Student: How does a small protein grip a surface that mixes positive charges with exposed aromatic rings? The target is a bacterial Rrf2 family transcriptional regulator: MKLSTRARYALRMMLEIARDPGDVPISLGTVAEKTEISRRYLDQLAIGLKRASLVRGRSGKGGGYQLTRSPKSISARQIIEAAIGPVNIVDCVGEPQTCLRSGGCECRSVYELINVRINDVLDEISLADLVDREGLPGLVGALKIKHRVH

The starting minibinder is: MIKEKILDVLKKLDPDDKEEAAAIIYMLWAEDNPDNKEPDKEIFDSLHDGTDYNKALDAMSDENLEKALEEIKKLL

This is the structural model for those sequences.
């Protein structure tokens, strides 16, 4: 199981937009240079990010992007879902009809639980947390304690 | 043909690696097709959905087809 390429690249794109000062849009040329993702690829990711109202485009050729709101109010889940839709670890979690056994399968219930826990973690991590490299390990440690099961 | 070798590798990849291969192919296709405005999204979506590789591969140079093959083989 791997996080999709589009999701990983969308996270890297949003990180670079968030690191730039919020007063001025950042060009996709600058984002491409810093992320090592081609400008054309970033343009395609931006379609979903704009549709989800996470970024807005600014006029002028060479184009710029700016966050629509504070990085504190943007979750990692929102970024990933804007890029690829709902996170599903296996096809039968998101599309039960793709598995001949999905209606009565005990394994599917375990996969659904895992998928919920993944989404819970993604909801608890903001874009601001990702930008704060010094604070992120402390947050991750706190989340590990919070999600321990008795 | 290089295209056929690429298609053979794609068949062997698991779904997550197919998406990484799609990103590689798209970026190399874009190098060979700098002025494509309307089909850009169609190419992007069909590569990432795995519904049609041929439209992109047929429009790539032999040089970039060789690069694509070399890179996606690393995913096996």

Tutor: Every structure and effect on binding here is computed, not measured. Initially, the binder's Asp17, Glu19, Glu20 and Asp40 form salt bridges with the target's Lys2, Arg6, Arg8 and Arg40, respectively, while its second and third helices surround the target's Tyr41.

Student: What does K41T do in the binder's third helix?

Tutor: Predicted affinity falls. Lys41 only grazes the target's Gln44 and Ile47, and the threonine mutant cannot be placed reliably. Such slight contacts don't explain the loss.

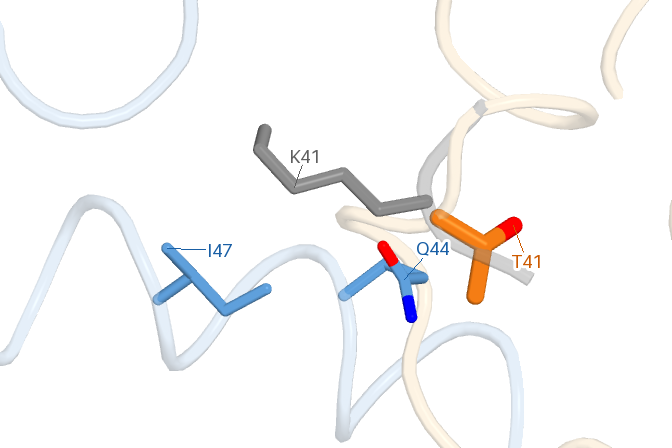
K41T overlaid on the earlier pose near Gln44 and Ile47, with the old side chain gray, the new orange and target residues blue. Each close-up shows one of several predicted models, with close polar atoms joined by dashes; the text goes by what most predictions agree on, which may be fewer bonds.

Student: And K41M?

Tutor: The calculation disfavors it, again without a dependable binding arrangement. Methionine is long and flexible like lysine, so the missing charge may matter.

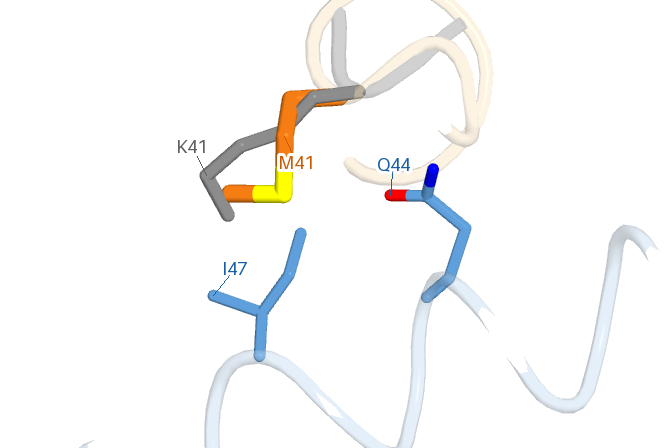
K41M overlaid on the earlier pose near the target's Gln44 and Ile47.

Student: What about N36D, in the loop between those helices?

Tutor: Predicted binding is essentially unchanged, so Asn36 stays. Its backbone hydrogen-bonds to the target's Arg40, whereas aspartate merely brushes that arginine. A nearby negative charge doesn't guarantee a salt bridge.

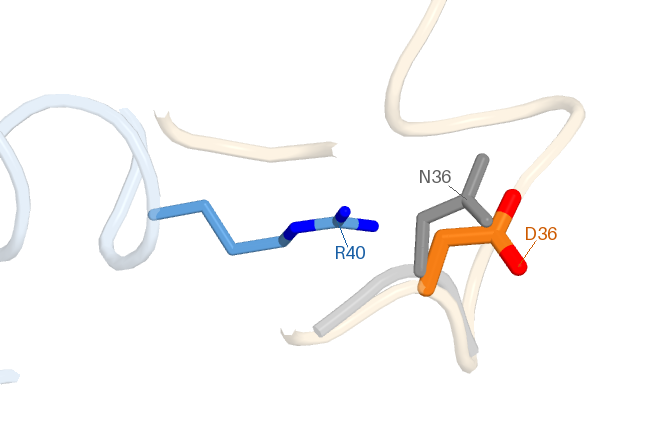
N36D beside the target's Arg40.

Student: How does A23L fare in the second helix?

Tutor: It is less likely to bind, by the model. Ala23 rests against the target's Tyr41, and with leucine no trustworthy complex emerges. There may be too little room.

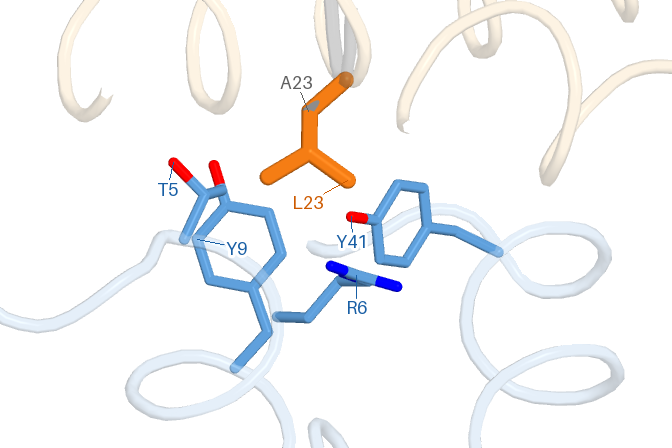
A23L overlaid on the earlier pose among the target's Thr5, Arg6, Tyr9 and Tyr41.

Student: And F44I, in the third helix?

Tutor: The modelled interface deteriorates. Phe44 lies against the target's Arg6, Tyr41 and Gln44, while the mutant's placement is uncertain. Isoleucine is hydrophobic too, but probably cannot replace that broad, flat ring.

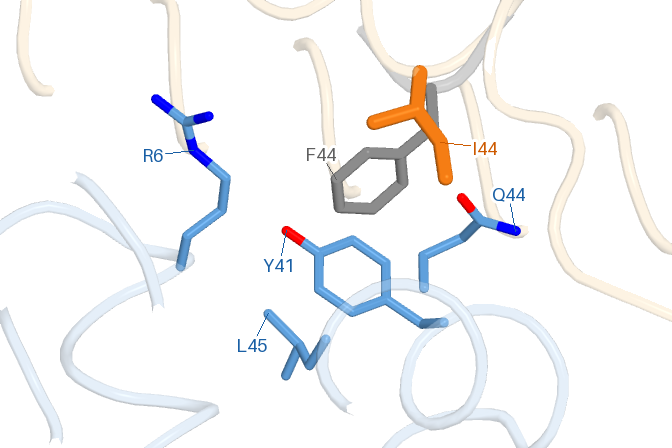
F44I overlaid on the earlier pose near the target's Arg6, Tyr41, Gln44 and Leu45.

Student: What happens with M27Q, in the second helix?

Tutor: Predicted affinity rises, making this the best design so far. Methionine sits against the target's Ser38 and Tyr41. Glutamine keeps that packing and hydrogen-bonds to Ser38's backbone and side chain, so its amide seems to suit this polar spot.

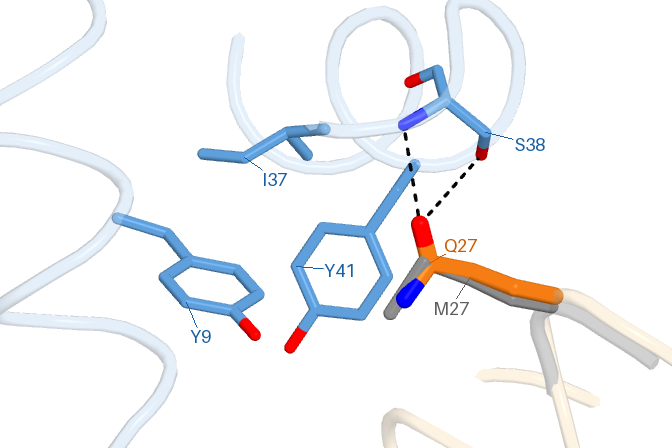
M27Q among the target's Tyr9, Ile37, Ser38 and Tyr41.

Student: Building on that, what about A23G/P34I?

Tutor: The pair is predicted to bind more weakly, with no reliable docking. Glycine removes the methyl group touching the target's Tyr41 and may loosen the helix; isoleucine replaces a loop proline that skims the target's Arg40. Either could be responsible.

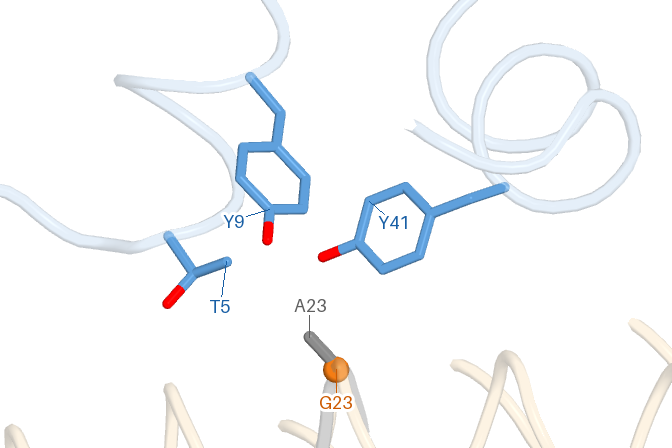
A23G near the target's Thr5, Tyr9 and Tyr41.

Student: And E19D/P34E?

Tutor: The modelled interface improves, and both replacements carry forward. In the second helix, Asp19 keeps glutamate's salt bridge to the target's Arg6 and adds hydrogen bonds to the backbone of Thr5 and Arg6. Shorter acids often cap a helix's start this way. Glu34, like proline, hardly meets the target's Arg40, and the binder's Glu20 loses its bonds to Thr5 and Arg8. Asp19 is a plausible cause, but neither replacement is tested alone.

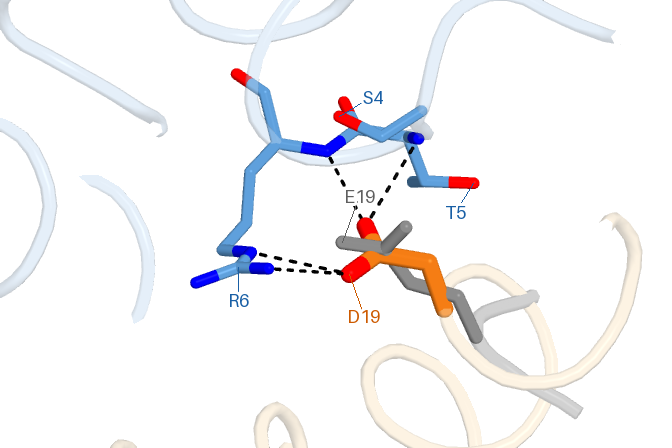
E19D beside the target's Ser4, Thr5 and Arg6.

Student: What does E34D do to that design?

Tutor: Predicted affinity falls sharply, and the binder's position becomes uncertain. The charge is unchanged and Glu34 only skims the target's Arg40, so contacts offer no explanation.

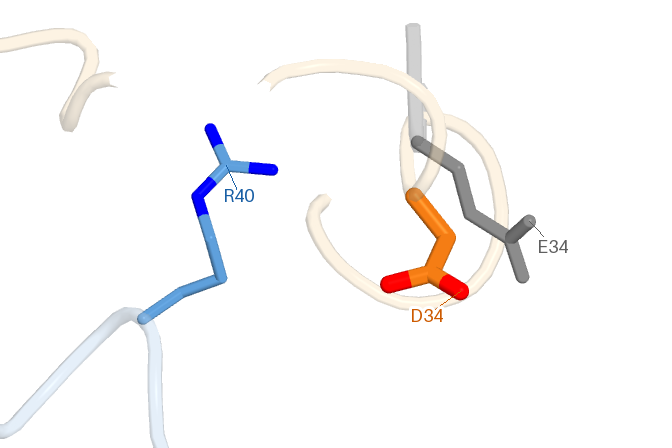
E34D near the target's Arg40.

Student: How about Q27L?

Tutor: It is disfavored by the calculation. Leucine still touches the target's Tyr41 but loses glutamine's packing and hydrogen bonds with Ser38. The binder's Glu20 regains its bonds, yet that doesn't compensate. Like methionine, leucine lacks the amide this spot apparently prefers.

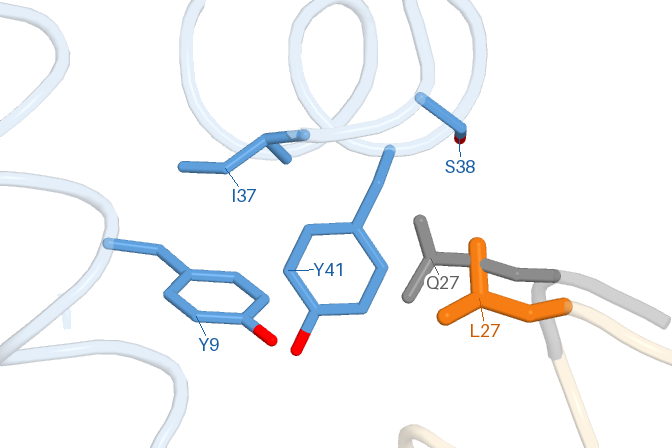
Q27L among the target's Tyr9, Ile37, Ser38 and Tyr41.

Student: And Y26F, in the second helix?

Tutor: This mutant is predicted to bind more tightly and becomes the best design so far. The ring keeps its contacts with the target's Arg40 and Tyr41 and now reaches Gln44, perhaps settling better without the hydroxyl. Elsewhere, the binder's Glu20 recovers its salt bridge to Arg8, Lys37 leans on Arg40, and His48 hydrogen-bonds to Arg6.

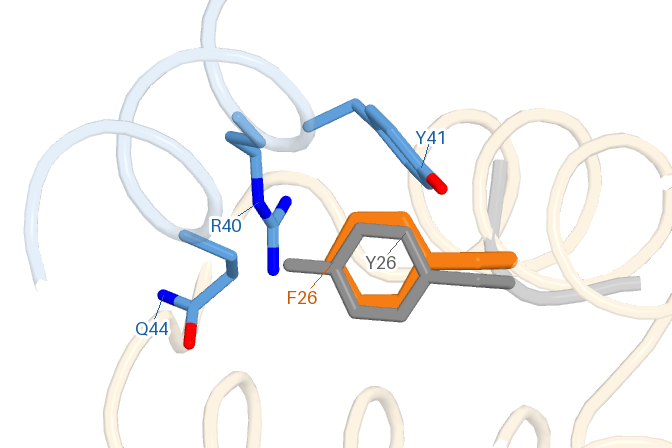
Y26F beside the target's Arg40, Tyr41 and Gln44.

Student: What does K41T do in this background?

Tutor: The modelled interface deteriorates greatly. Threonine hydrogen-bonds to the target's Gln44, which lysine only grazed, but the binder's Asp16 loses packing against Met1, and Asp19 against Ser4 and Arg6. A local gain can accompany distant losses.

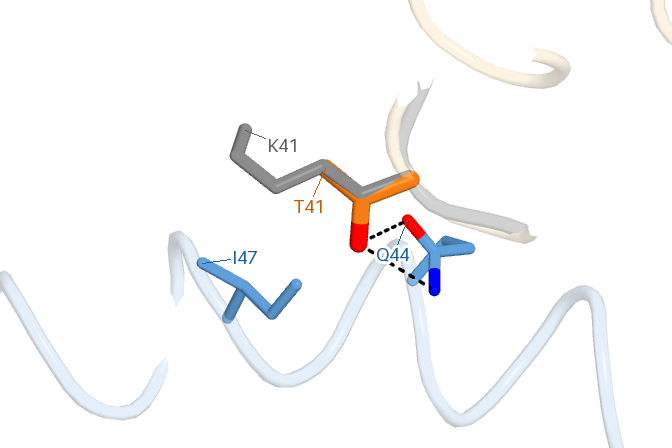
K41T near the target's Gln44 and Ile47.

Student: And F44V?

Tutor: It is much less likely to bind, by the model, which finds no convincing placement. Like isoleucine, valine presumably cannot span the target's Arg6, Tyr41 and Gln44 as the ring does.

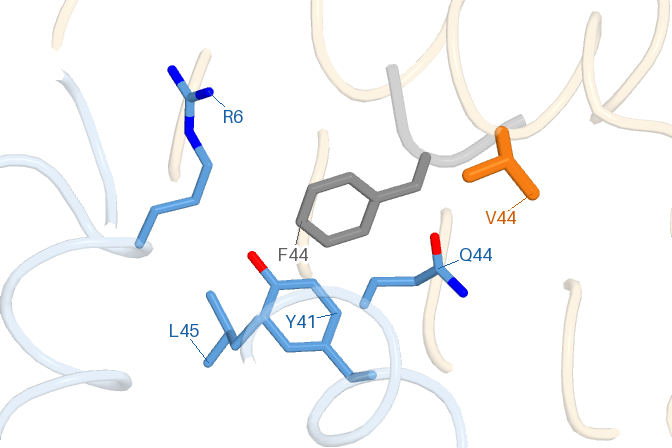
F44V overlaid on the earlier pose near the target's Arg6, Tyr41, Gln44 and Leu45.

Student: What about two loop replacements, N33V/T51E?

Tutor: Predicted affinity drops steeply, leaving no dependable complex. Asn33's backbone hydrogen-bonds to the target's Arg40, while Thr51 has no lasting target contact. Valine might distort the loop, but the two effects cannot be separated.

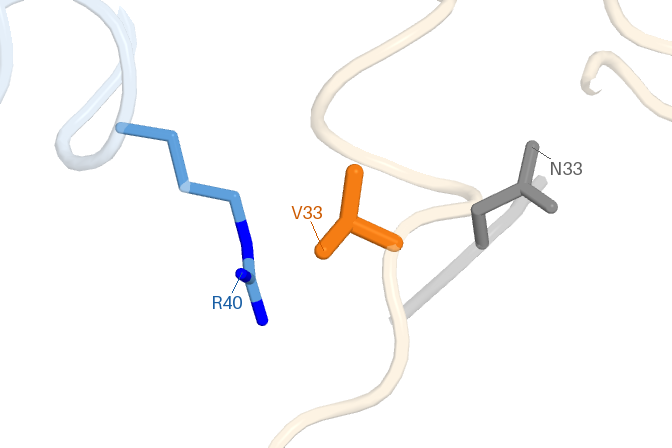
N33V near the target's Arg40.

Student: How does A23S fare?

Tutor: The calculation strongly disfavors it. Serine keeps alanine's contact with the target's Tyr41 and adds Thr5, but the binder's Glu20 loses its backbone hydrogen bond to Thr5, and Asp19 and Lys37 lose packing. Considering leucine too, this position seems to need something both small and nonpolar.

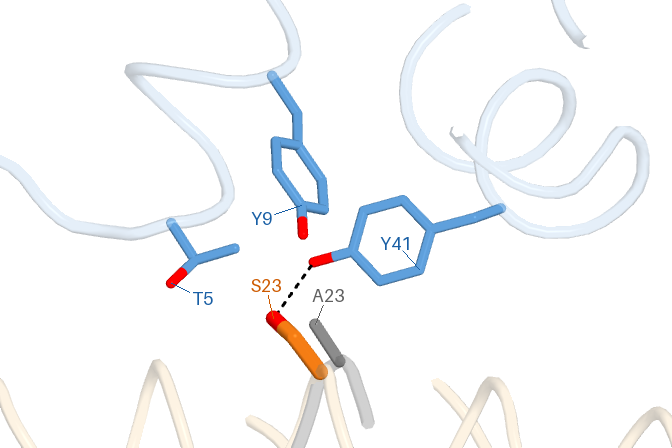
A23S among the target's Thr5, Tyr9 and Tyr41.

Student: And E34L, in the loop?

Tutor: It is predicted to bind far more weakly, and its placement is unreliable. Glutamate's faint contact with the target's Arg40 doesn't explain this. Since aspartate also fares badly, charge alone cannot be the reason; loop shape might contribute.

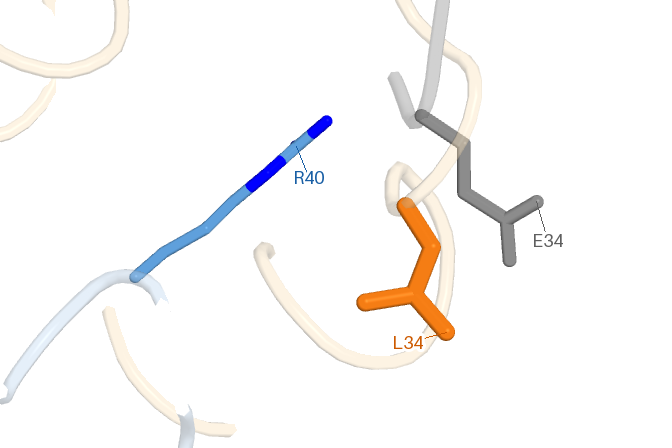
E34L near the target's Arg40.

Student: What about D45N, in the third helix?

Tutor: Predicted affinity holds about level, so Asp45 stays. Neither side chain steadily touches the target, which fits that indifference, although the binder's Asp16 loses contact with the target's Met1.

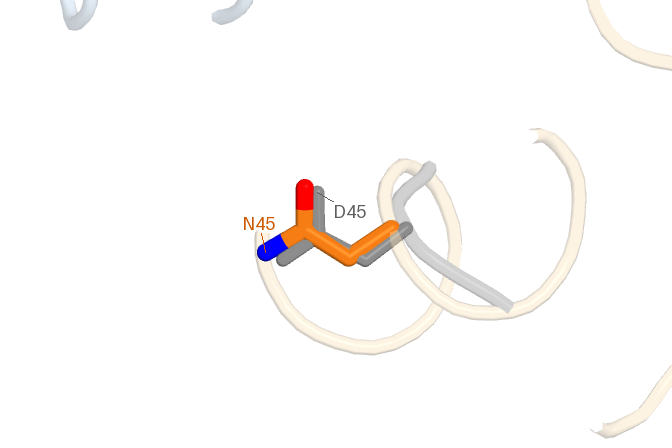
D45N, with no target residue close enough to draw.

Student: Which design is best overall, and what does this target want?

Tutor: The best carries E19D/Y26F/M27Q/P34E. The calculation favors it greatly over the start and models its interface confidently: MIKEKILDVLKKLDPDDKDEAAAIIFQLWAEDNEDNKEPDKEIFDSLHDGTDYNKALDAMSDENLEKALEEIKKLL

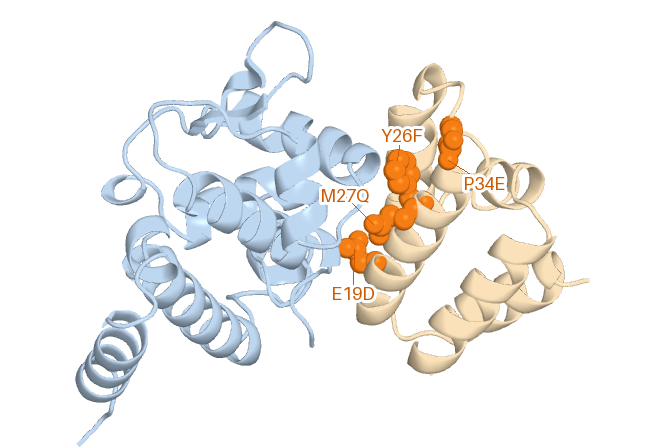
The final complex, with the target pale blue, the binder pale orange and side chains differing from the start as orange spheres.

Tutor: The predictions favor a close fit around the target's Tyr41: small, nonpolar Ala23, the rings of Phe26 and Phe44, His48, and Gln27, whose amide reaches the backbone of the target's Ser38.

Around that core, they favor acids facing positive charges. The binder's Asp17, Asp19, Glu20 and Asp40 pair with the target's Lys2, Arg6, Arg8 and Arg40, though most of these acids are never varied. The backbones of the binder's Ala30, Asn33 and Asn36 also hold Arg40.

In the binder, the predictions argue against bulk or polarity at 23, hydrophobic side chains at 27, and branched aliphatic ones at 44. They also favor keeping Lys41 and Glu34, a reminder that residues with little target contact are not necessarily free to change.